A nanobody against a receiver-domain protein from Frankiaceae: the interface, step by step

The target is a response regulator receiver protein from Frankiaceae, and the sequence used here may be only one domain of it. Receiver domains are the parts of bacterial two-component systems that are switched by phosphorylation of an aspartate.

Target sequence: MRAIGTRPYIPGRALIVDDNDMIRTLVSRLLSHDGHEVDAAASVEDALALPVADYHALIIDVRLGAERGTDLIERLRSQDPSMPARCLLLTGGIDDDLPPDVAVLYKPFTADDLSAAVRALGDVQPSGASPR

The binder is a nanobody of 118 residues, a single antibody domain that reaches its target mainly through three loops, CDR1 to CDR3. Its residues are numbered sequentially along the chain, not by an antibody scheme.

Starting nanobody: QVQLQESGGGLVQAGGSLRLSCAGSGRISDADYLAWFRQAPGKEREFVSSIEWSSDFPVYRDSVKGRFTIARDNAANAVYLQMNSLKPEDTAVYYCAALDLSNDYNYWGQGTQVTVSS

In silico complex, binder last:
């Protein structure tokens, strides 16, 4: 069902993937503060068990214990080439070989940085009007 | 290595106030975020508040927003949680936590008991 006019409907569902309980909780609270409905996963396997196509934004830490967040992104890409555009990688700035088609947020980040990075994922809308 | 030390817990009547402190024995300023969590008996540990060290941006659990205030003091190398209008459901062990995002470290304090009597 389409919304009337050009007004975008943003569902606000986000997924945070991080093996660190505190980072996962912190990011969840920051995103919830912005009005998102947030789910969380501690591993690549746990993330892939969720309905990943339903999330507007997937916030993925590059370091997931023995795995890398880039592994998750490549699994998502192999199943749906449009998924990387909804992903945001969290990196400490020393991680090499990040996919160039995936948005990156460098640690440390502020709440405003996170909010802006997530909004940029959803800003593929056709409207070009800048807010005043 | 950061060692966190909470203080300021205690027994208080409903409607009262307490101020919790969390001081680091090391480089607490190396942490990117400081947070308070709490755990009541038989319940899961839950987020209460966080503050970003660099910007002072605070986030609160909904049930404490407007009653609790998190603040930092760089000179004291400390973070505080001012808890006003306390309710019996605020009774819990309160834990300070520090997150060093760049090094993927998080540290927990030992906890301080807050008990709110009716």
């Amino acid at each position: 069902m389409r919304a009337i006019g050009t007004r975008p409907y943003i569902p606000g569902r986000a997924l945070i993937v991080d093996d660190n309980d505190m980072i996962r909780t912190l990011v969840s609270r920051l995103l919830s503060h912005d009005g998102h409905e947030v789910d969380a996963a501690a591993s690549v396997e746990d993330a892939l068990a969720l309905p990943v196509a339903d999330y507007h934004a997937l916030i993925i830490d590059v370091r997931l214990g023995a795995e890398r967040g880039t592994d998750l992104i490549e699994r998502l890409r192999s199943q749906d080439p449009s998924m990387p555009a909804r992903c945001l990688l969290l990196t400490g700035g020393i991680d090499d070989d990040l996919p160039p088609d995936v948005a990156v947020l460098y640690k440390p980040f502020t709440a405003d940085d996170l909010s802006a990075a997530v909004r940029a994922l959803g800003d593929v809308q056709p409207s070009g009007a800048s807010p005043r | 290595q950061v060692q966190l030390q909470e203080s300021g817990g205690g027994l208080v009547q409903a409607g009262g106030s307490l101020r919790l402190s969390c001081a680091g024995s090391g480089r607490i300023s190396d942490a990117d975020y400081l947070a308070w969590f709490r755990q009541a008996p038989g319940k899961e540990r839950e987020f209460v508040s966080s503050i970003e060290w660099s910007s002072d941006f605070p986030v609160y659990r909904d049930s404490v927003k407007g009653r609790f205030t998190i603040a930092r003091d760089n000179a004291a190398n400390a973070v505080y949680l001012q808890m006003n209008s306390l309710k019996p459901e605020d009774t819990a062990v309160y834990y300070c936590a520090a997150l060093d995002l760049s090094n993927d470290y998080n540290y927990w304090g030992q906890g301080t008991q807050v008990t709110v009597s009716s």

Every structure and every outcome described here is computed; nothing has been measured at the bench.

The site on the target is a greasy patch with a polar rim. M22, I23, T25, L26, R29, L30, H33 and A111 lie in helices, while N20, K107, P108, F109 and T110 lie in loops, and D61 sits in a strand. In the starting model, the binder's Y33 (CDR1) lies against the target's L26 and L30 and hydrogen-bonds to the backbone of F109. F57 (CDR2) covers H33 and A111, and V59 (CDR2) rests on R29. From CDR3, A97 and L99 meet M22, L99 also reaches I23, and L101 spans I23, K107, P108 and F109. At the rim, the binder's D104 forms a salt bridge with K107 but also sits near the like-charged D61, and N106 hydrogen-bonds to N20.

1. The first step is a single CDR3 substitution, N106G. After N106G, the predicted affinity for the target is higher, and the variant becomes the current lead. In the starting model the N106 side chain hydrogen-bonds to the target's N20 and touches M22; glycine gives up that bond and keeps only a faint contact with M22. Nearby, the binder's L99 now also reaches L26, and the backbone of D104 hydrogen-bonds to N20. A backbone hydrogen bond from Y60 to R29 is lost, and R61 comes near the like-charged R29. The gain may come from the smaller residue letting its CDR3 neighbors settle closer, though the mixed contacts don't prove it.

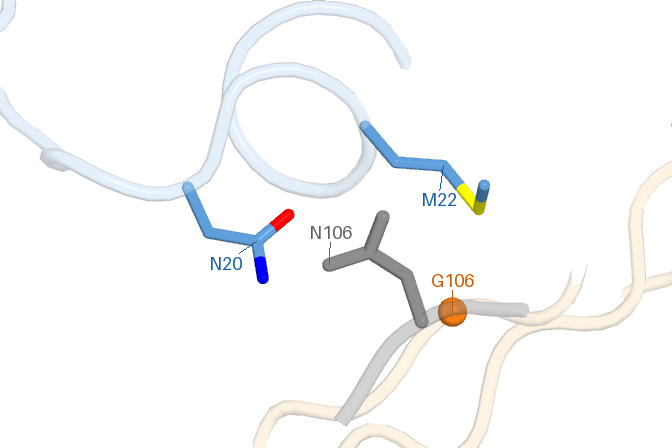
Close-up of N106G, with the old side chain in gray, the new residue in orange, and the target's N20 and M22 in blue. Dashes in these pictures mark polar contacts in a single prediction; some don't hold up in repeat predictions, and the text doesn't count them.

2. The next step changes CDR2 with F57Y. If F57Y is made, the binder is predicted to bind the target far worse, so the current lead stays as it is. F57 lies against the target's H33 and A111. With tyrosine, the model no longer places the binder on the target with any confidence, so no new contacts can be read. The two side chains differ by one hydroxyl, and a likely reason is that this polar group is poorly tolerated where the phenylalanine is buried.

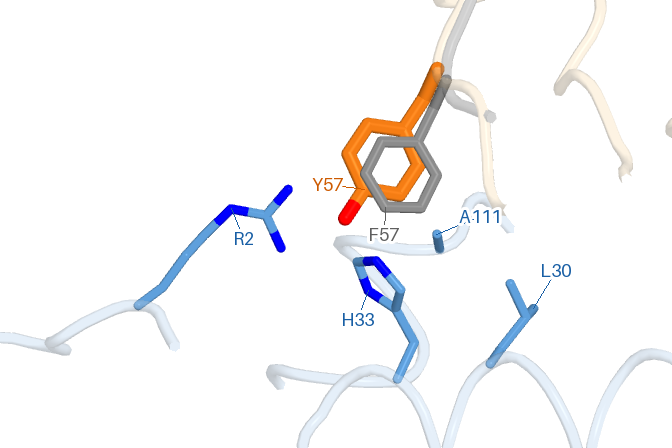
Close-up of F57Y, with the target's R2, L30, H33 and A111.

3. This step tests S102R in CDR3. Under S102R, the interface with the target is predicted to become neither stronger nor weaker, and the substitution isn't carried forward. S102 only grazes the target's G92, K107 and P108. The longer arginine lies against P108, and elsewhere the binder's V59 gains contact with H33. The contacts don't explain why this added packing brings no predicted benefit.

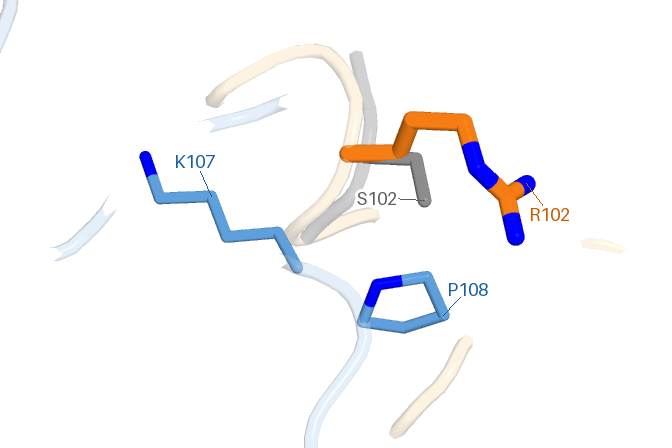
Close-up of S102R, with the target's K107 and P108.

4. Two CDR3 substitutions come together here, A97Y/Y107M. Once A97Y/Y107M is introduced, the predicted interaction between this binder and the target weakens greatly, and the current lead is kept. A97 is a small residue set against the target's M22, while Y107 makes only slight contact with the same methionine. The variant has no reliable predicted placement. Tyrosine is much bulkier than alanine and may not fit at position 97, but the pair can't be separated.

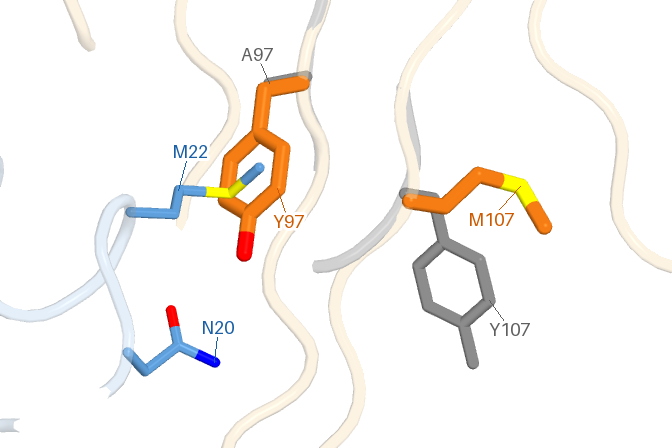
Close-up of A97Y/Y107M, laid onto the earlier design's pose, with the target's N20 and M22.

5. Four CDR3 substitutions are made at once, A97L/L99E/L101T/S102D. The variant is built from the current lead and, toward the target, is predicted to be much the weaker binder; none of the four is kept. Before the change, A97 meets the target's M22, L99 covers M22, I23 and L26, and L101 lies across I23, P108 and F109. S102 sits at the edge. The model loses its confident arrangement of the complex. Putting a negative charge and a smaller polar residue where two leucines meet greasy side chains is a plausible cause, but the individual effects remain unknown.

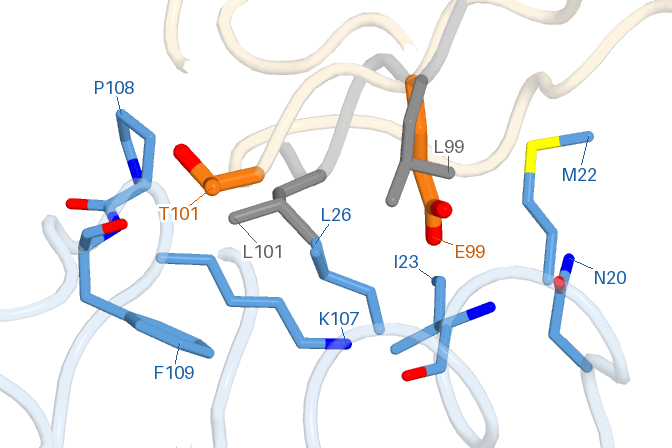
Close-up of L99E and L101T, laid onto the earlier design's pose, with the target's N20, M22, I23, L26, K107, P108 and F109.

6. This step combines one CDR1 substitution with three in CDR3, Y33S/A97G/A98G/G106V. Predicted binding with Y33S/A97G/A98G/G106V worsens sharply, and the current lead stands. Y33 packs against the target's L26 and L30, and its side chain hydrogen-bonds to the backbone of F109 and A111. A97 covers M22, which A98 and G106 touch only lightly. No dependable pose comes back for the variant. Serine is too small to replace tyrosine's aromatic surface, which may account for part of the loss, though the other three changes could contribute.

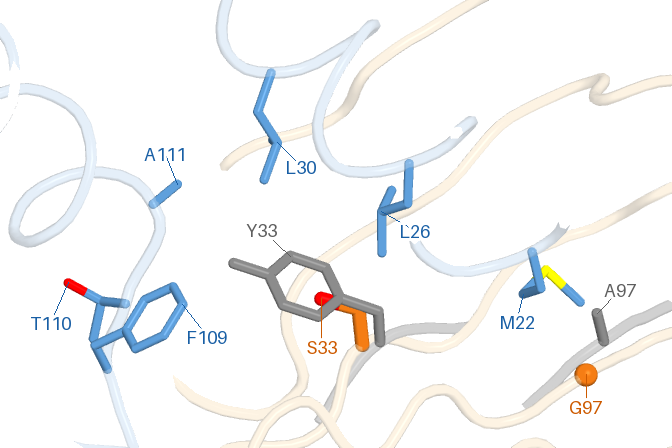
Close-up of Y33S and A97G, with the target's M22, L26, L30, F109, T110 and A111.

7. Here P58K in CDR2 joins three CDR3 substitutions, L101M/S102R/D104S. After P58K/L101M/S102R/D104S, the predicted affinity for the target is higher, and all four are carried forward in a new current lead. K58 gains a light touch on the target's H33, where P58 had no steady contact. M101 keeps the leucine's contacts with I23, P108 and F109, and R102 lies against P108. D104 had paired with K107 while sitting near D61; S104 hydrogen-bonds to K107 instead and keeps the backbone hydrogen bond to N20. The binder's F57 also reaches L30. Removing the negative charge beside D61 may help, but no single change can be given the credit.

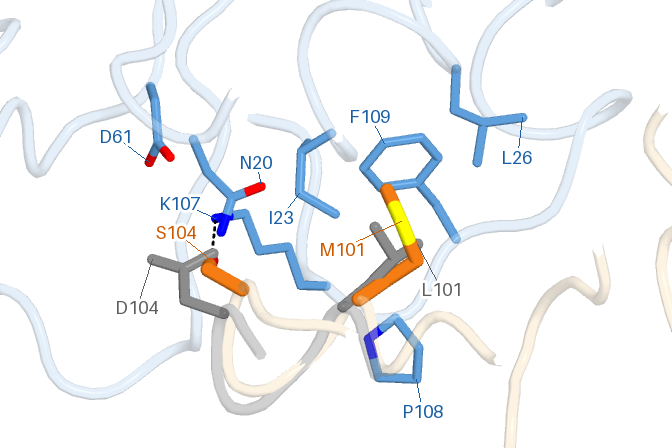
Close-up of L101M and D104S, with the target's N20, I23, L26, D61, K107, P108 and F109.

8. The next set is D32E in CDR1 with R102Y/Y105R/G106S in CDR3. If D32E/R102Y/Y105R/G106S is made, the binder is predicted to bind the target about equally well, and the current lead is unchanged. E32 now rests on the target's P108, which D32 only brushed, and Y102 holds the same proline that R102 did. S106 packs against M22 and M101 gains K107, while the binder's W108 lets go of M22. R105, like Y105, makes only slight contact with N20. The gains and losses may simply offset each other.

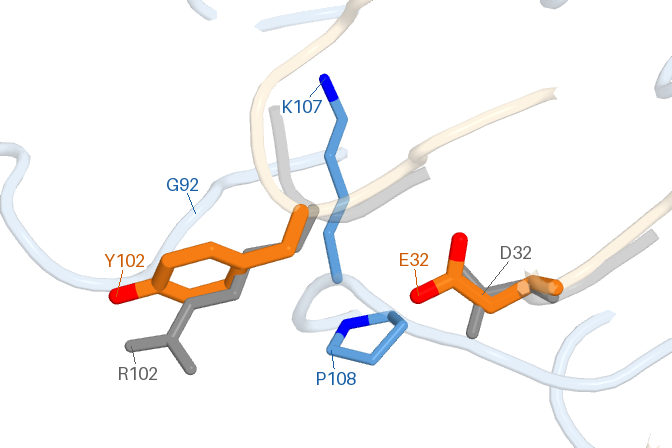
Close-up of R102Y and D32E, with the target's G92, K107 and P108.

9. Four substitutions spread over all three loops follow, Y33F/E52S/L99F/G106S. Under Y33F/E52S/L99F/G106S, the interface with the target is predicted to become far weaker, and none is adopted. Y33 and E52 both hydrogen-bond through their side chains to the backbone of the target's A111. Y33 also packs against L26 and L30, E52 against T110, and L99 against M22 and L26. The variant yields no trustworthy placement. Phenylalanine lacks tyrosine's hydroxyl and so can't make its hydrogen bond, which may matter here, but the set doesn't isolate it.

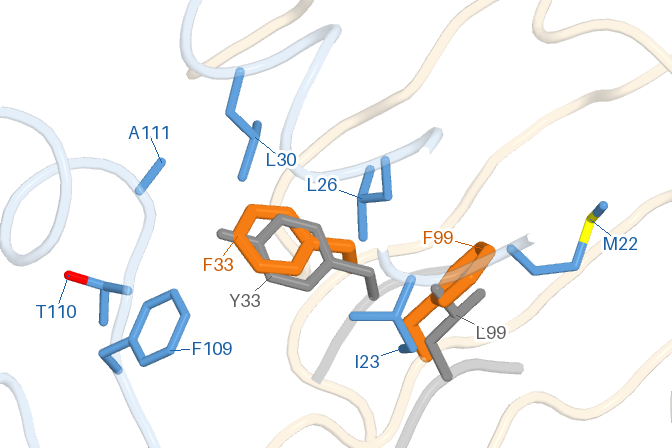
Close-up of Y33F and L99F, with the target's M22, I23, L26, L30, F109, T110 and A111.

10. A single CDR3 substitution, L99D, comes next. Once L99D is introduced, the predicted interaction between this binder and the target weakens greatly, and the leucine stays. L99 sits against the target's M22 and L26, two greasy side chains. With aspartate the model can't settle on a pose. The natural inference is that a charged side chain is costly in such nonpolar surroundings, and because this is the only change, the predicted loss belongs to position 99.

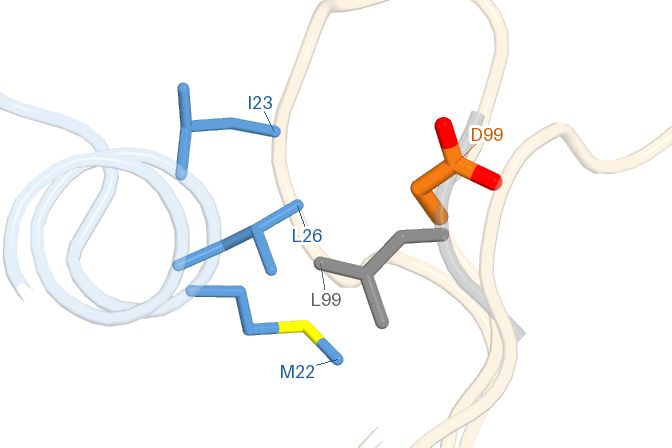
Close-up of L99D, laid onto the earlier design's pose, with the target's M22, I23 and L26.

11. This step pairs V59Y in CDR2 with G106H in CDR3. The V59Y/G106H variant is built from the current lead and is predicted to be much the weaker binder toward the target, so it is set aside. V59 is a compact residue lying on the target's R29, and G106 just grazes M22. No firm pose emerges for the variant. Both substitutions bring in much larger side chains, and crowding is a reasonable suspicion, though either could be responsible.

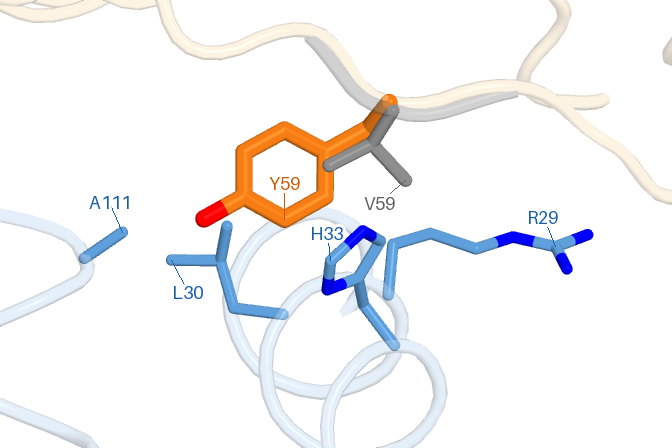
Close-up of V59Y, laid onto the earlier design's pose, with the target's R29, L30, H33 and A111.

12. F57Y returns, this time with L99K. Predicted binding with F57Y/L99K worsens sharply, and the current lead remains. F57 now covers the target's L30, H33 and A111, and L99 covers M22 and L26. The model again gives no confident complex. The result agrees with the earlier single substitutions at these positions, F57Y and L99D: both spots appear to resist added polarity or charge. This pair doesn't show how much each change contributes.

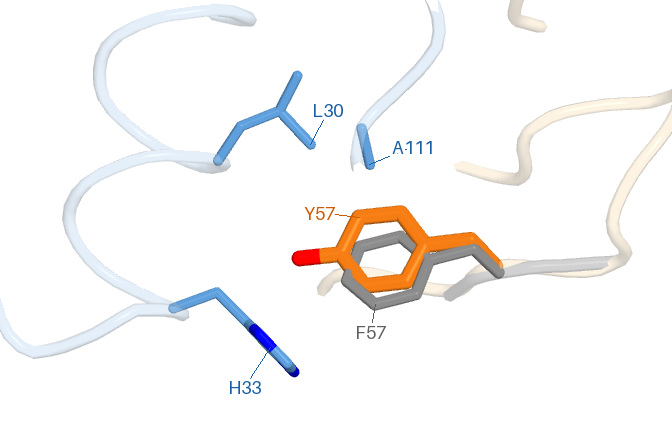
Close-up of F57Y, laid onto the earlier design's pose, with the target's L30, H33 and A111.

13. Four substitutions are tried together, Y33R/E52F/L99G/S104D. After Y33R/E52F/L99G/S104D, the predicted affinity for the target is far lower, and nothing is carried forward. The set replaces Y33 and E52, which both hydrogen-bond to the backbone of the target's A111, and L99, which lies on M22 and L26. It also replaces S104, which hydrogen-bonds to K107 and, through its backbone, to N20. The predicted placement is lost. Glycine at 99 removes the greasy side chain altogether, a probable contributor, but the four effects stay entangled.

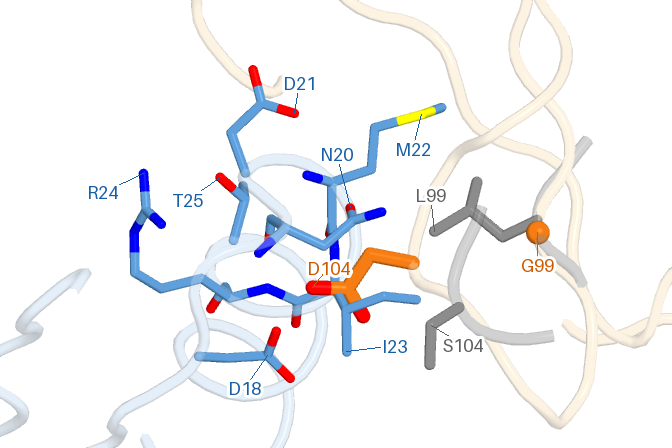
Close-up of S104D and L99G, laid onto the earlier design's pose, with the target's D18, N20, D21, M22, I23, R24 and T25.

14. This step makes K58T in CDR2 and Y105R in CDR3. If K58T/Y105R is made, the binder is predicted to bind the target better, and both substitutions enter the new current lead. The direct contacts hardly change: T58, like K58, only skims the target's H33, and R105, like Y105, only skims N20. The one visible gain is at the binder's M101, which now also packs against K107. That contact appeared in step 8 without a predicted improvement, so the contacts don't really explain this one.

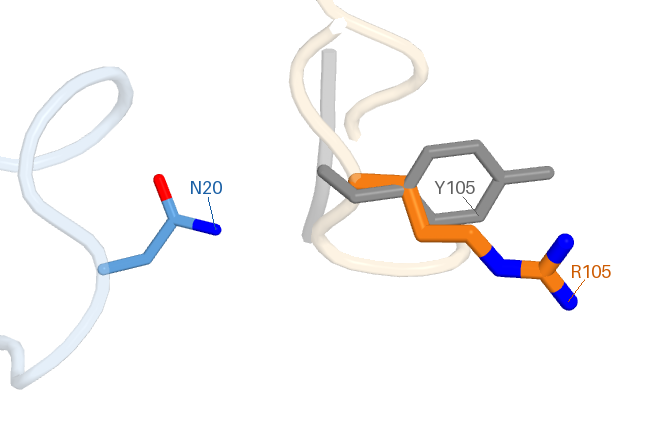
Close-up of Y105R, with the target's N20.

15. E52H is a single substitution in CDR2. Under E52H, the interface with the target is predicted to become weaker, a plain loss but not a collapse, and E52 is retained. E52 packs against the target's T110 and hydrogen-bonds to the backbone of A111. Histidine keeps the contact with T110 but not the hydrogen bond, and the binder's Y33 loses its own bond to the A111 backbone as well. Losing these two polar links is the likely reason.

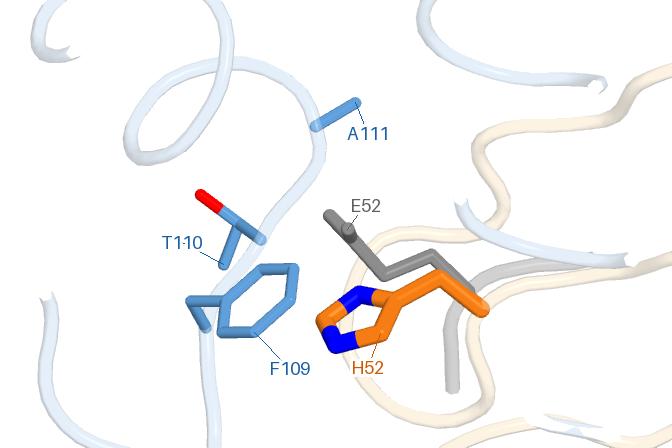
Close-up of E52H, with the target's F109, T110 and A111.

16. F57Y appears once more, alongside three CDR3 substitutions, M101L/R105Y/G106N. Once F57Y/M101L/R105Y/G106N is introduced, the predicted interaction between this binder and the target weakens greatly, and the current lead holds its place. F57 covers the target's L30, H33 and A111, and M101 covers K107, P108 and F109; R105 and G106 make light contacts. No reliable pose is returned. The three CDR3 changes restore residues of the starting nanobody, whereas F57Y had a large predicted cost by itself in step 2. The added hydroxyl is therefore the leading suspect, though not a proven one.

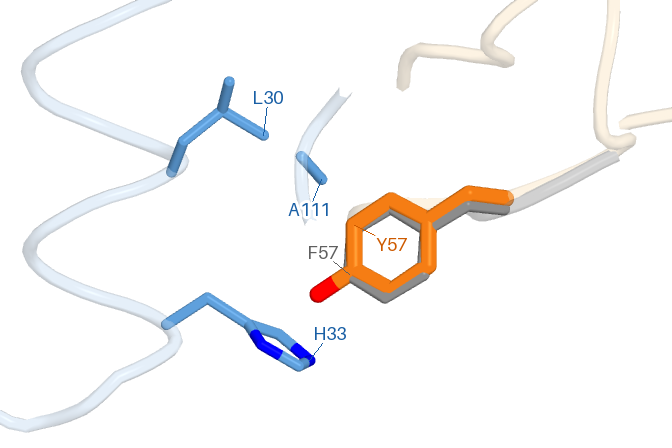
Close-up of F57Y, laid onto the earlier design's pose, with the target's L30, H33 and A111.

17. The next step is A97N alone, in CDR3. The A97N variant is built from the current lead and, toward the target, is predicted to be much the weaker binder; alanine is kept. This time the pose survives. N97 still packs against the target's M22, as A97 did, while the binder's M101 loses its contact with K107. Asparagine is larger and more polar than alanine, which may suit the methionine poorly, but the contacts alone don't account for so large a predicted drop.

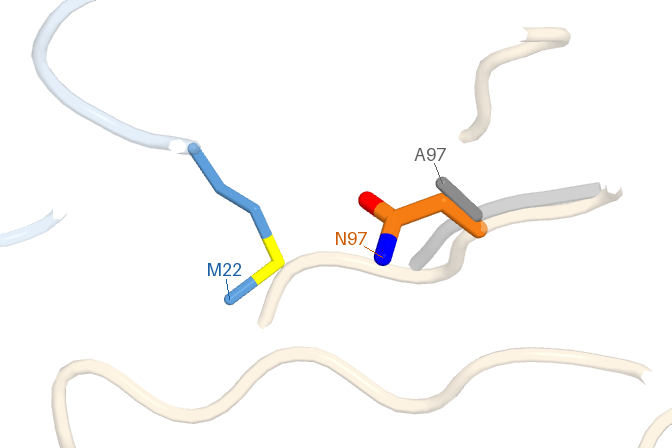
Close-up of A97N, with the target's M22.

18. The last step is Y33E in CDR1. Predicted binding with Y33E worsens sharply, and the substitution is rejected. Y33 packs against the target's L26 and hydrogen-bonds to the backbone of both F109 and A111. E33 still lies along L26, but both hydrogen bonds are gone. Losing them, and placing a negative charge beside a greasy leucine, probably explains the predicted loss.

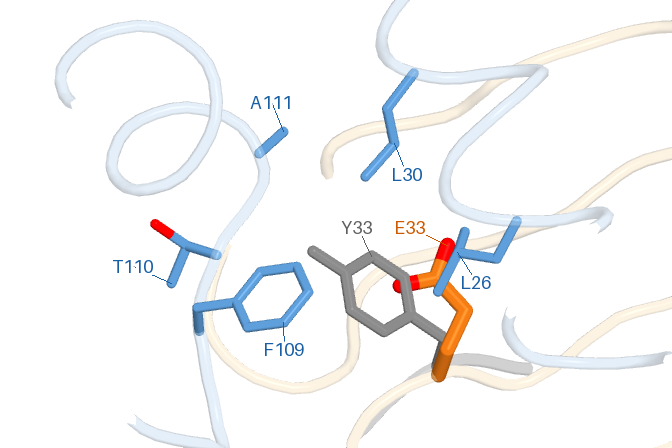
Close-up of Y33E, with the target's L26, L30, F109, T110 and A111.

The best design is therefore the lead from step 14, which carries P58T, N106G, L101M, S102R, D104S and Y105R relative to the starting nanobody. It is predicted to bind far better than that start, and its modelled interface is confident.

Final nanobody: QVQLQESGGGLVQAGGSLRLSCAGSGRISDADYLAWFRQAPGKEREFVSSIEWSSDFTVYRDSVKGRFTIARDNAANAVYLQMNSLKPEDTAVYYCAALDMRNSRGYWGQGTQVTVSS

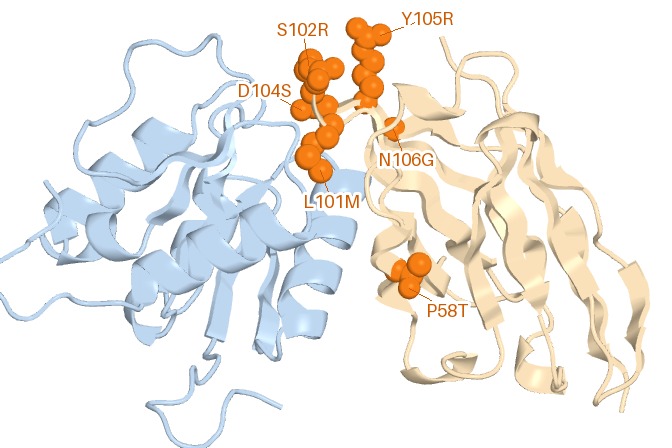
The whole final complex, with the target in pale blue, the binder in pale orange, and the side chains that differ from the start as orange spheres.

What does this target want from a binder? The predictions favor a greasy core with a few well-placed polar links around it. At position 99, leucine suits the target's M22 and its neighbors I23 and L26. Aspartate alone is predicted to be very costly there, and every set containing glutamate, lysine, phenylalanine or glycine at 99 also fares far worse. Position 57 wants phenylalanine against L30, H33 and A111; even tyrosine's extra hydroxyl is best avoided. Position 97 wants the small alanine against M22. Asparagine alone is heavily penalized, and the sets with tyrosine, leucine or glycine there fail too, though those sets don't isolate it.

Position 33 calls for an aromatic side chain that can also hydrogen-bond. Tyrosine covers L26 and reaches the backbone of F109 and A111, and glutamate can't stand in for it. Position 52 favors glutamate, which touches T110 and bonds to the A111 backbone; histidine is a plainly poorer predicted choice. Valine at 59 suits R29 and H33, and the one larger residue tried there, tyrosine, fares badly in a pair.

The rim is more forgiving. At 101, leucine and methionine both lie well over P108 and F109. At 102, serine, arginine and tyrosine all appear in designs of good predicted standing. Serine at 104 bonds to K107 without setting a negative charge beside D61, although its benefit is known only as part of a set. Glycine at 106 is favored over asparagine by a single substitution. Threonine at 58 and arginine at 105 came in together, so their separate value remains open. For a new design, the predictions favor leaving the greasy core alone and exploring this rim.